The surface covered by this nanobody is a short stretch of strand and its surrounding loops on a bacterial methyltransferase type 11 domain-containing protein. The patch mixes isoleucines and prolines with charged side chains.

Target sequence: MREAIVDYVKWALEHFSYEEPILDTCAGWEPNYYQPLFPGKRYIKQDMQEFDPPCIDILCDITDMKPVSDKSIGLVLNLESLEHIPYPQKAIDEIYRVLKPEGLLILTTVMHFKIHHAPKDYWRFTPEGIELLLRRFKILDCSLEGDLKRPKGIWVIAQKTSQPEEWGKLPVLRVVKSDDRFSEKMKRRMKRIIPKKNKK

Starting binder: DVQLVESGGGLVQAGGSLGLSCAASGTDFKIIIAGWYRQAPGKQREMVATSVSERSINYADSAKGRFTISRDNAKNTVYLQMNSLKPEDTAVYYCNYFIIGSDGKFDDYWGQGTQVTVSS

Co-folded model of the target and the binder:
Amino acid sequence: MREAIVDYVKWALEHFSYEEPILDTCAGWEPNYYQPLFPGKRYIKQDMQEFDPPCIDILCDITDMKPVSDKSIGLVLNLESLEHIPYPQKAIDEIYRVLKPEGLLILTTVMHFKIHHAPKDYWRFTPEGIELLLRRFKILDCSLEGDLKRPKGIWVIAQKTSQPEEWGKLPVLRVVKSDDRFSEKMKRRMKRIIPKKNKK
Amino acid sequence: DVQLVESGGGLVQAGGSLGLSCAASGTDFKIIIAGWYRQAPGKQREMVATSVSERSINYADSAKGRFTISRDNAKNTVYLQMNSLKPEDTAVYYCNYFIIGSDGKFDDYWGQGTQVTVSS
Repeated sequence: MREAIVDYVKWALEHFSYEEPILDTCAGWEPNYYQPLFPGKRYIKQDMQEFDPPCIDILCDITDMKPVSDKSIGLVLNLESLEHIPYPQKAIDEIYRVLKPEGLLILTTVMHFKIHHAPKDYWRFTPEGIELLLRRFKILDCSLEGDLKRPKGIWVIAQKTSQPEEWGKLPVLRVVKSDDRFSEKMKRRMKRIIPKKNKK
Repeated sequence: DVQLVESGGGLVQAGGSLGLSCAASGTDFKIIIAGWYRQAPGKQREMVATSVSERSINYADSAKGRFTISRDNAKNTVYLQMNSLKPEDTAVYYCNYFIIGSDGKFDDYWGQGTQVTVSS
């Protein structure tokens, strides 16, 4: 878990409205670092697999979320997961389906980042790739982590609106400071392995 | 339909303890969140404790260290153990279940409430 992602979600909650319930998609194994940002709110965890001990509320494939009805979710989190989803457009289409009118999506993914398996590592998306996937959303924010040309991460806030003239257009891109905080030792090793210009 | 049966309220002296329970019955649903809320006269209903799982438990600041929420999933029952009770804990206590139905829709079910009165 990257602390920068937690900080981005915090920032999003301070700047944009959302409704309950919150669906944390591809939530993964504990500890859950995002649920504490929603005290007293209806927070639901989805994943395609269960863990030991059990921690997932809705077991399903994100590309086919049959247990979840249309227009039932106020806020979807899809954090550090999209690159591991074999059919990312299908996942985005399902997120769109389950979102209420005016519902919010917070999505983060990596771009200039080493190959990692969790369980498979399929994709790297450019900002225009994200724009294409979100063609049915109003894109409220697109933040590039660290660098305009080689961002480590691409962080997005999108809204399901009824105004098609607003859809599928990247806003002015923001370059935000890279946050190096991971779990202690692993995060520092990953930072030092990823080549940045200041190492050469 | 989901039906909730609350029990365990009553009158207790300050410093005392009470245990509340809330059993859910019905078919074709899964409990996502179970919780306890309270409402004192003239105040808004407030969260006391919620449980998503044994590892995802949240308490109001006023309840931390004194109250313990627990669940028995086999009985669809949530409990609230209240210790070191204070007069300001006097309120009607409501259980709440946030559920997903087999139709994929989310809904909240509330108990009718049980009075807890803490005397000086």

All structures are computed, and each reported change in binding reflects how a structure prediction model rates that variant's interface, not a measurement. Residues are numbered sequentially along each chain, without an antibody numbering scheme.

At the start, binder F98 and F106 in CDR3 both lie against target I44, and binder D108 forms a salt bridge with target R42. CDR1 reaches target R42, I44 and D57, while CDR2 meets target P53. Each trial mutates the incumbent, the best binder so far.

## Trial 1

With I32L and S53K, predicted affinity is higher, and the variant becomes the incumbent. Binder S53 has no stable partner, whereas the longer lysine donates a hydrogen bond to the backbone of target I56. In CDR1, L32 keeps the contact with target I44 but leaves D57. The new hydrogen bond is a plausible source of the gain, although neither mutation is tested alone.

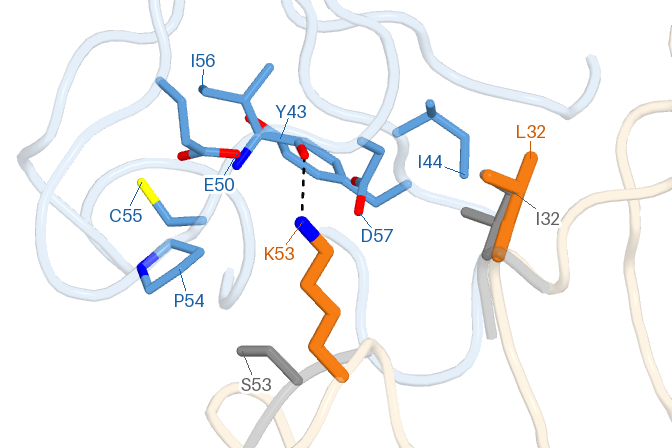
S53K and I32L near target I44, I56 and D57, with old side chains in gray, new ones in orange and target residues in blue. Each close-up shows one of several predicted models, with close polar atoms joined by dashes; the text counts only contacts that most of the models share.

## Trial 2

F98L is predicted to be severely damaging and is discarded. The CDR3 phenylalanine rests against target P21, R42 and I44, and with leucine the binder can no longer be placed reliably. A flat ring of this size probably spans these side chains in a way that leucine cannot.

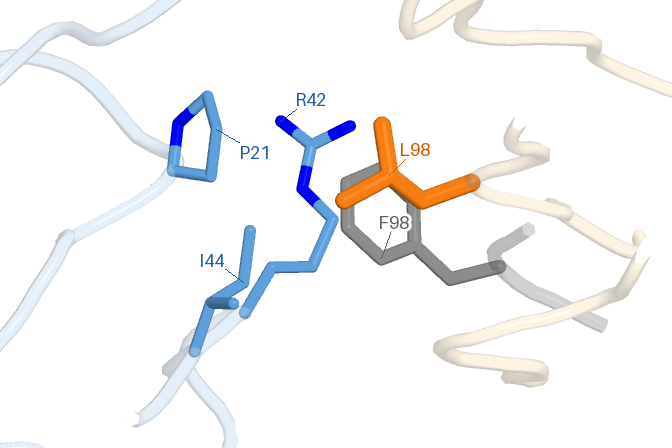
F98L beside target P21, R42 and I44.

## Trial 3

The CDR2 pair V52D and N58Y scores above the incumbent and is carried forward. Binder V52 only grazes target Q35, Y43 and D57, while aspartate accepts a hydrogen bond from Q35. Binder position 58, previously unengaged, now lays a tyrosine against target Q35 and P39. Either the polar bond or the added buried surface could account for the improvement.

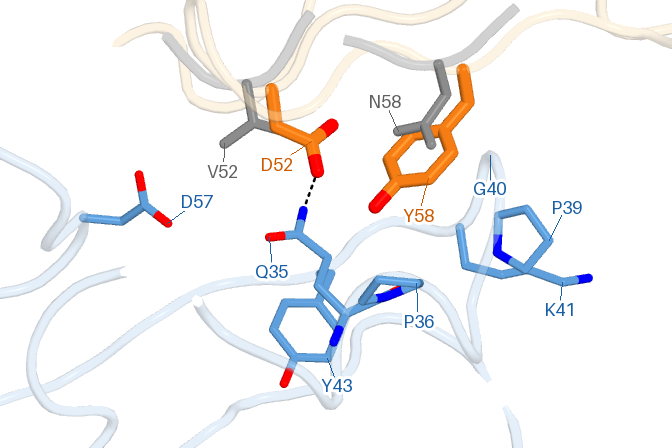
N58Y and V52D with target Q35, P39, Y43 and D57.

## Trial 4

K105R with F106I ranks lower, so the incumbent stands. Binder F106 fills a largely hydrophobic site formed by target I44, I58, V68, S72 and I73, of which isoleucine retains I44 and I58. Binder residue 105 stays peripheral. The pose shifts, removing the hydrogen bonds from binder K30 and D52 to target D57 and Q35, and separating binder L32 from target I44. The branch next to isoleucine's backbone may fit poorly, but its effect is not isolated.

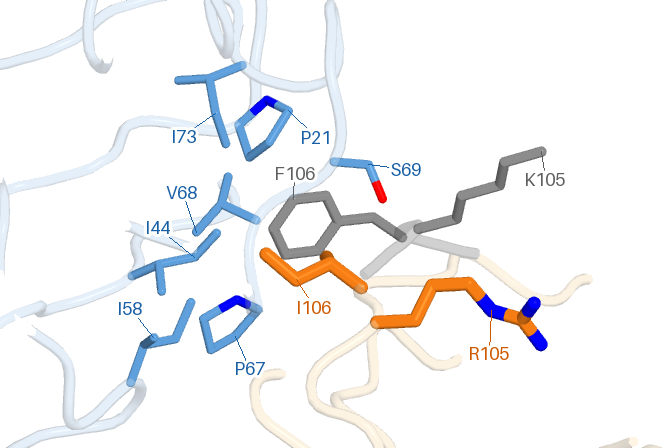
F106I and K105R with target I44, I58, P67 and S69.

## Trial 5

Predicted binding is much weaker with G104Y and F106L, and the pair is rejected. Binder G104 hydrogen-bonds through its backbone to target S69, whereas tyrosine leans on target P67 instead. In this variant binder L106 reaches only target I44, and CDR2 loses contact with target C55 and P53. Replacing glycine with a bulky residue may distort CDR3, though this trial cannot apportion the loss.

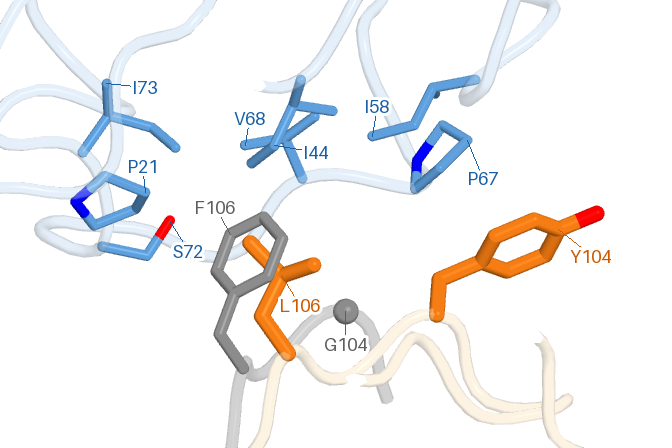
F106L and G104Y among target I44, I58, P67 and I73.

## Trial 6

R55G, G101R and D107G are together predicted to be advantageous, and all enter the incumbent. Binder residue 55 gives up its contact with target P53, and positions 101 and 107 have no persistent partner before or after. The benefit may be indirect, because the binder settles into a different pose. Binder E54 gains a salt bridge with target K45, and binder L32 and I100 come against target D57. In exchange, L32 leaves target I44, and binder K30 and D52 lose their hydrogen bonds.

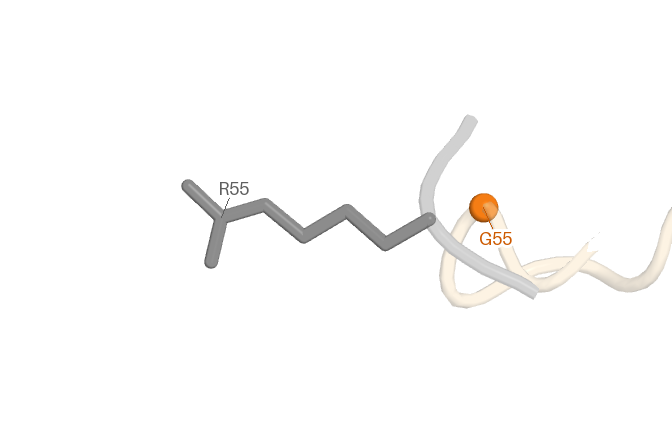
R55G, with the old binder laid onto the new pose and no target residue near enough to draw.

## Trial 7

E54S is predicted to be tolerated, ranking about level with the incumbent, which is retained. Serine loses the salt bridge to target K45 and forms nothing lasting in its place. That bridge apparently contributes little, as is common for ion pairs that compete with water.

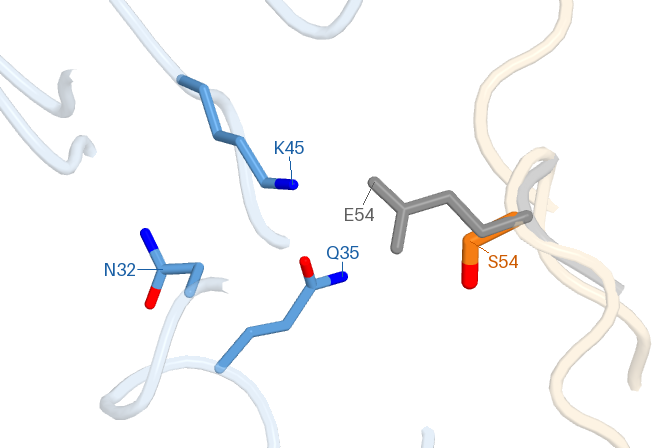
E54S near target N32, Q35 and K45.

## Trial 8

The combination of D52G, N96D and D108E scores far below the incumbent and is dropped. Glycine removes a marginal contact with target Q35. Binder residue 96 exchanges a hydrogen bond to target R42 for a salt bridge, while E108 keeps its bridge but no longer lies along that arginine. Binder I100 and F106 also lose target D57 and S72, respectively. Crowding carboxylates around one arginine may be unfavorable, and the longer glutamate may disturb the local fit.

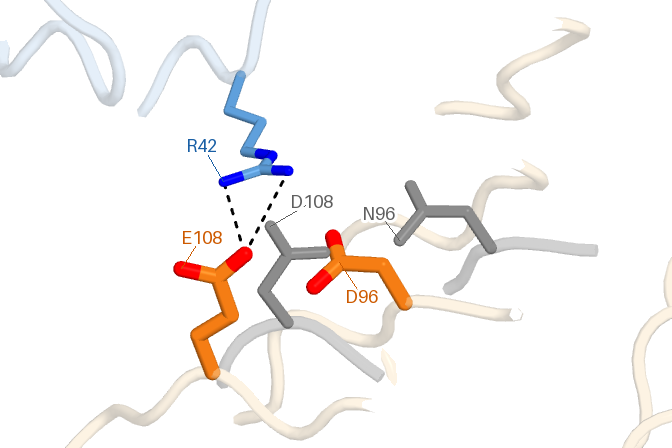
D108E and N96D around target R42.

## Trial 9

K53M with N96D gives lower predicted affinity, and neither is kept. In the incumbent, K53 forms a salt bridge with target D57, which the neutral methionine only brushes. Binder D96 again turns a hydrogen bond with target R42 into a salt bridge. The cost could come from the lost lysine charge, from placing another acid near binder D108, or from both.

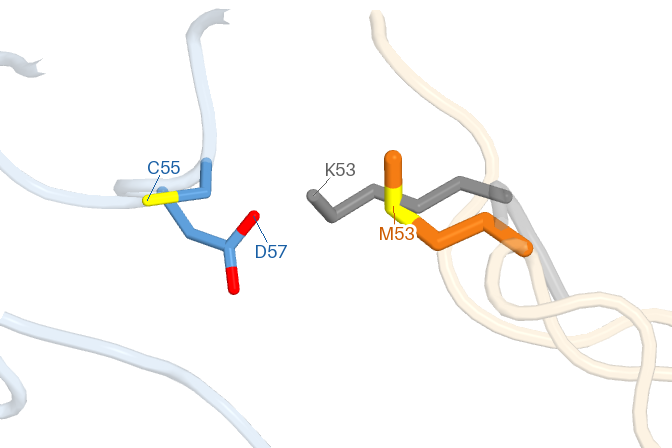
K53M beside target C55 and D57.

## Trial 10

A variant carrying L32I, Y58S and F98M ranks lower and is set aside. Binder I32 still meets target D57, and M98 retains the ring's partners, target P21, R42 and I44. Serine, however, gives up most of the tyrosine's coverage of target P39 and G40. Contacts rearrange elsewhere: new ones form with target G40, I56 and P67, while binder Y37 and N96 lose their hydrogen bonds to target R42. Removal of either aromatic ring may underlie the decline.

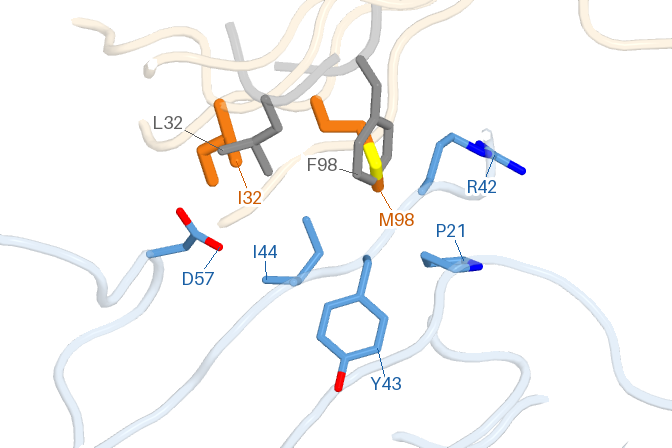
F98M and L32I with target P21, R42, I44 and D57.

## Trial 11

F98W and G104W are jointly predicted to be highly damaging, leaving the incumbent in place. Binder F98 sits against target P21, R42 and I44, and G104 lies just within reach of target I58 and P67. The variant yields no dependable arrangement of the complex, so its contacts cannot be read. Tryptophan may be too large at either site.

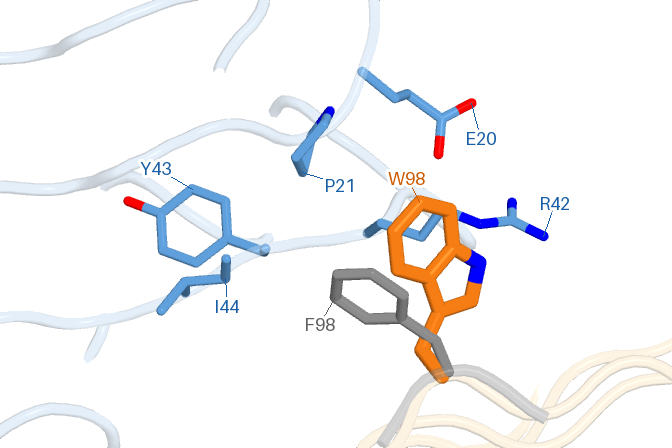
F98W, laid onto the earlier design's pose, with target P21, R42 and I44.

## Trial 12

With D52E and I100L, predicted binding is far weaker, and both are rejected. Binder E52 gains a hydrogen bond to target Q35, while L100 keeps target I58 but loses D57. The binder moves, restoring earlier CDR1 contacts but breaking the salt bridges from K53 and E54 to target D57 and K45. These chemically conservative mutations seem to displace the interface at a cost that the new contacts do not repay.

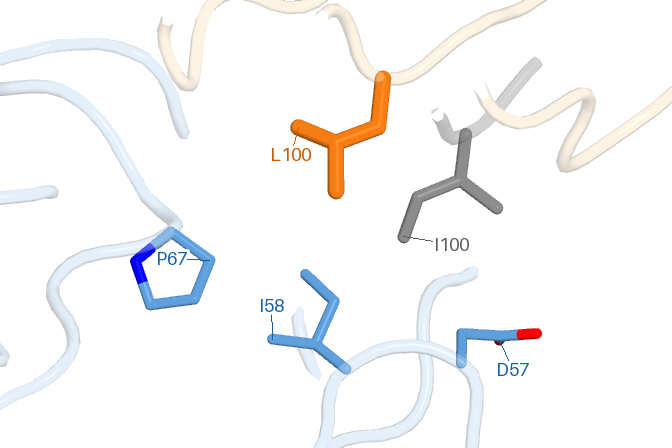
I100L near target D57, I58 and P67.

## Trial 13

E54F plus D108W ranks far lower and is not adopted. The mutations remove the acids that pair with target K45 and R42, and the binder's placement becomes uncertain. Because E54S is tolerated, losing the K45 bridge is an unlikely explanation. Loss of the R42 pairing, or aromatic bulk at either position, is more plausible.

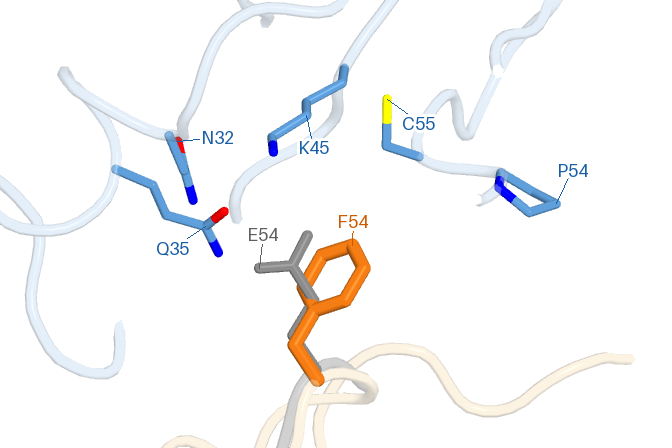
E54F, laid onto the earlier design's pose, near target Q35, K45 and C55.

## Trial 14

Predicted affinity is much lower for D52V, Y58W and F106R, so the incumbent is unchanged. Beforehand, binder D52 skims target Q35, Y58 covers target P39 and G40, and F106 occupies the site around target I44 and I58. No trustworthy pose emerges afterward. Burying an arginine's charge among nonpolar side chains is a likely penalty, though the other mutations may contribute.

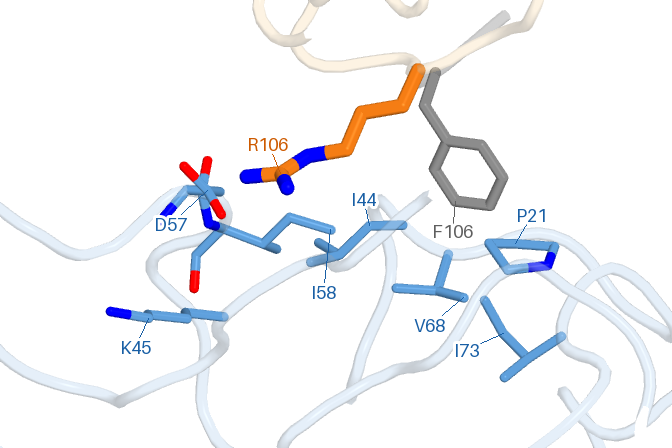
F106R, laid onto the earlier design's pose, among target I44, I58, V68 and I73.

## Trial 15

Y58P and D108E together score far below the incumbent and are discarded. Proline keeps the contact with target G40 but not P39, and it also constrains the binder's backbone. E108 again preserves the salt bridge while losing close packing with target R42, and binder Y37 loses its hydrogen bond to that arginine. Conserving charge is evidently not enough in this combination.

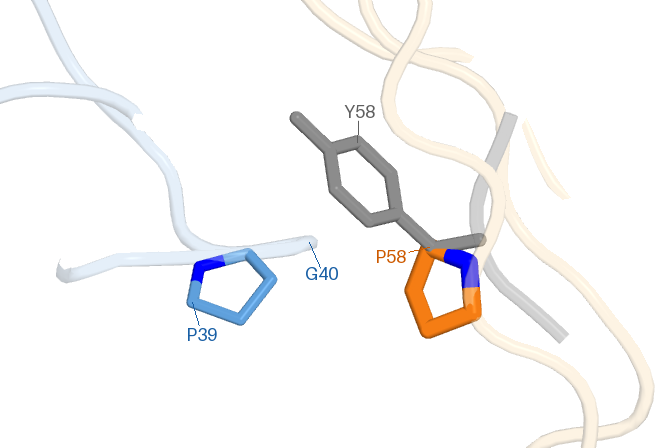
Y58P beside target P39 and G40.

## Trial 16

I33Y, I100A and D103F make predicted binding much weaker, and none is retained. Binder residue 33 moves from target G40 to lie against R42 and hydrogen-bond to the Y43 backbone. Binder A100 keeps target I58 but loses D57, and F103 finds no stable partner where aspartate grazed target P67. The pose shifts, taking binder Y58 off target P39. The larger tyrosine may push the binder out of position, or the alanine may bury too little surface.

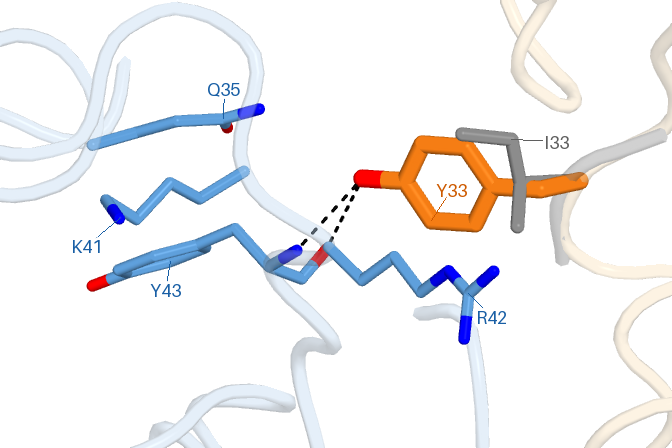
I33Y with target Q35, K41, R42 and Y43, the old binder laid onto the new pose.

## Trial 17

F106L on its own ranks far higher and becomes the incumbent. Leucine keeps target I44 and I58, releases V68, S72 and I73, and gains a main-chain hydrogen bond with the backbone of target P67. Binder Y37 now hydrogen-bonds to target E20, and binder T50 to the backbone of target G40. Binder E54, N96 and I100 lose their links to target K45, R42 and D57, respectively. The smaller side chain may let the binder seat more favorably. The loss in trial 5 therefore probably reflects G104Y or the different background.

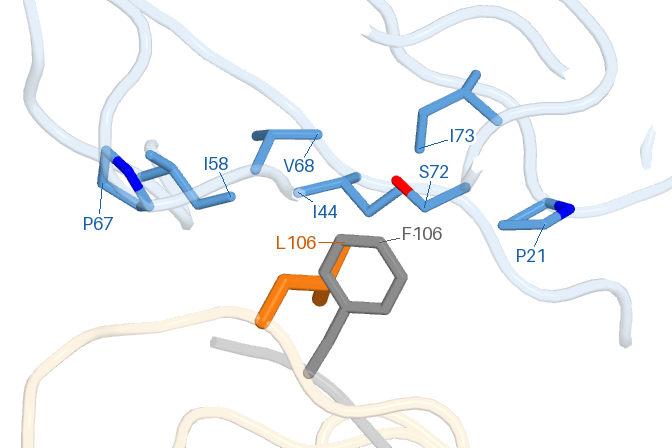
F106L with target I44, I58, P67, V68, S72 and I73.

## Final design

The best design is that of trial 17, which ranks far above the start and has a confidently predicted interface. It carries I32L, V52D, S53K, R55G, N58Y, G101R, F106L and D107G.

Final binder: DVQLVESGGGLVQAGGSLGLSCAASGTDFKILIAGWYRQAPGKQREMVATSDKEGSIYYADSAKGRFTISRDNAKNTVYLQMNSLKPEDTAVYYCNYFIIRSDGKLGDYWGQGTQVTVSS

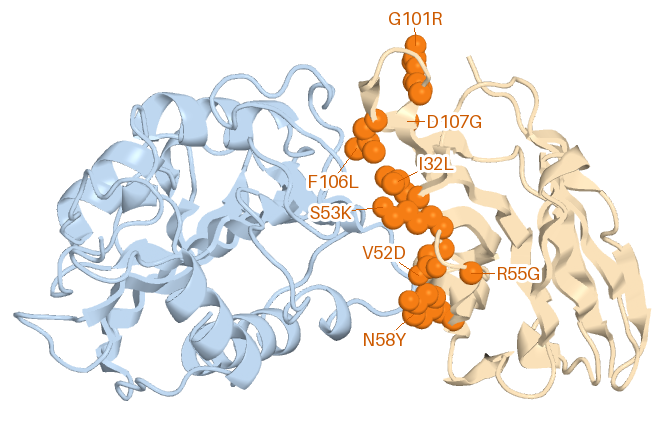
The final complex, with the target in pale blue, the binder in pale orange and side chains that differ from the start as orange spheres.

## What the predictions favor

The predictions favor a CDR3 with closely fitted hydrophobic side chains: phenylalanine at 98 against target P21, R42 and I44, and leucine at 106 against target I44 and I58. These preferences are the best supported, since each rests on a single mutation. Combined mutations suggest keeping binder D108 on target R42, K53 opposite target D57, Y58 over target P39 and G40, and I100 beside target I58. The salt bridge to target K45 appears dispensable.

The predictions disfavor leucine at binder position 98. With less certainty, they also argue against bulky replacements for G104, isoleucine or arginine at 106, an added acid at 96, and anything larger than aspartate at 108.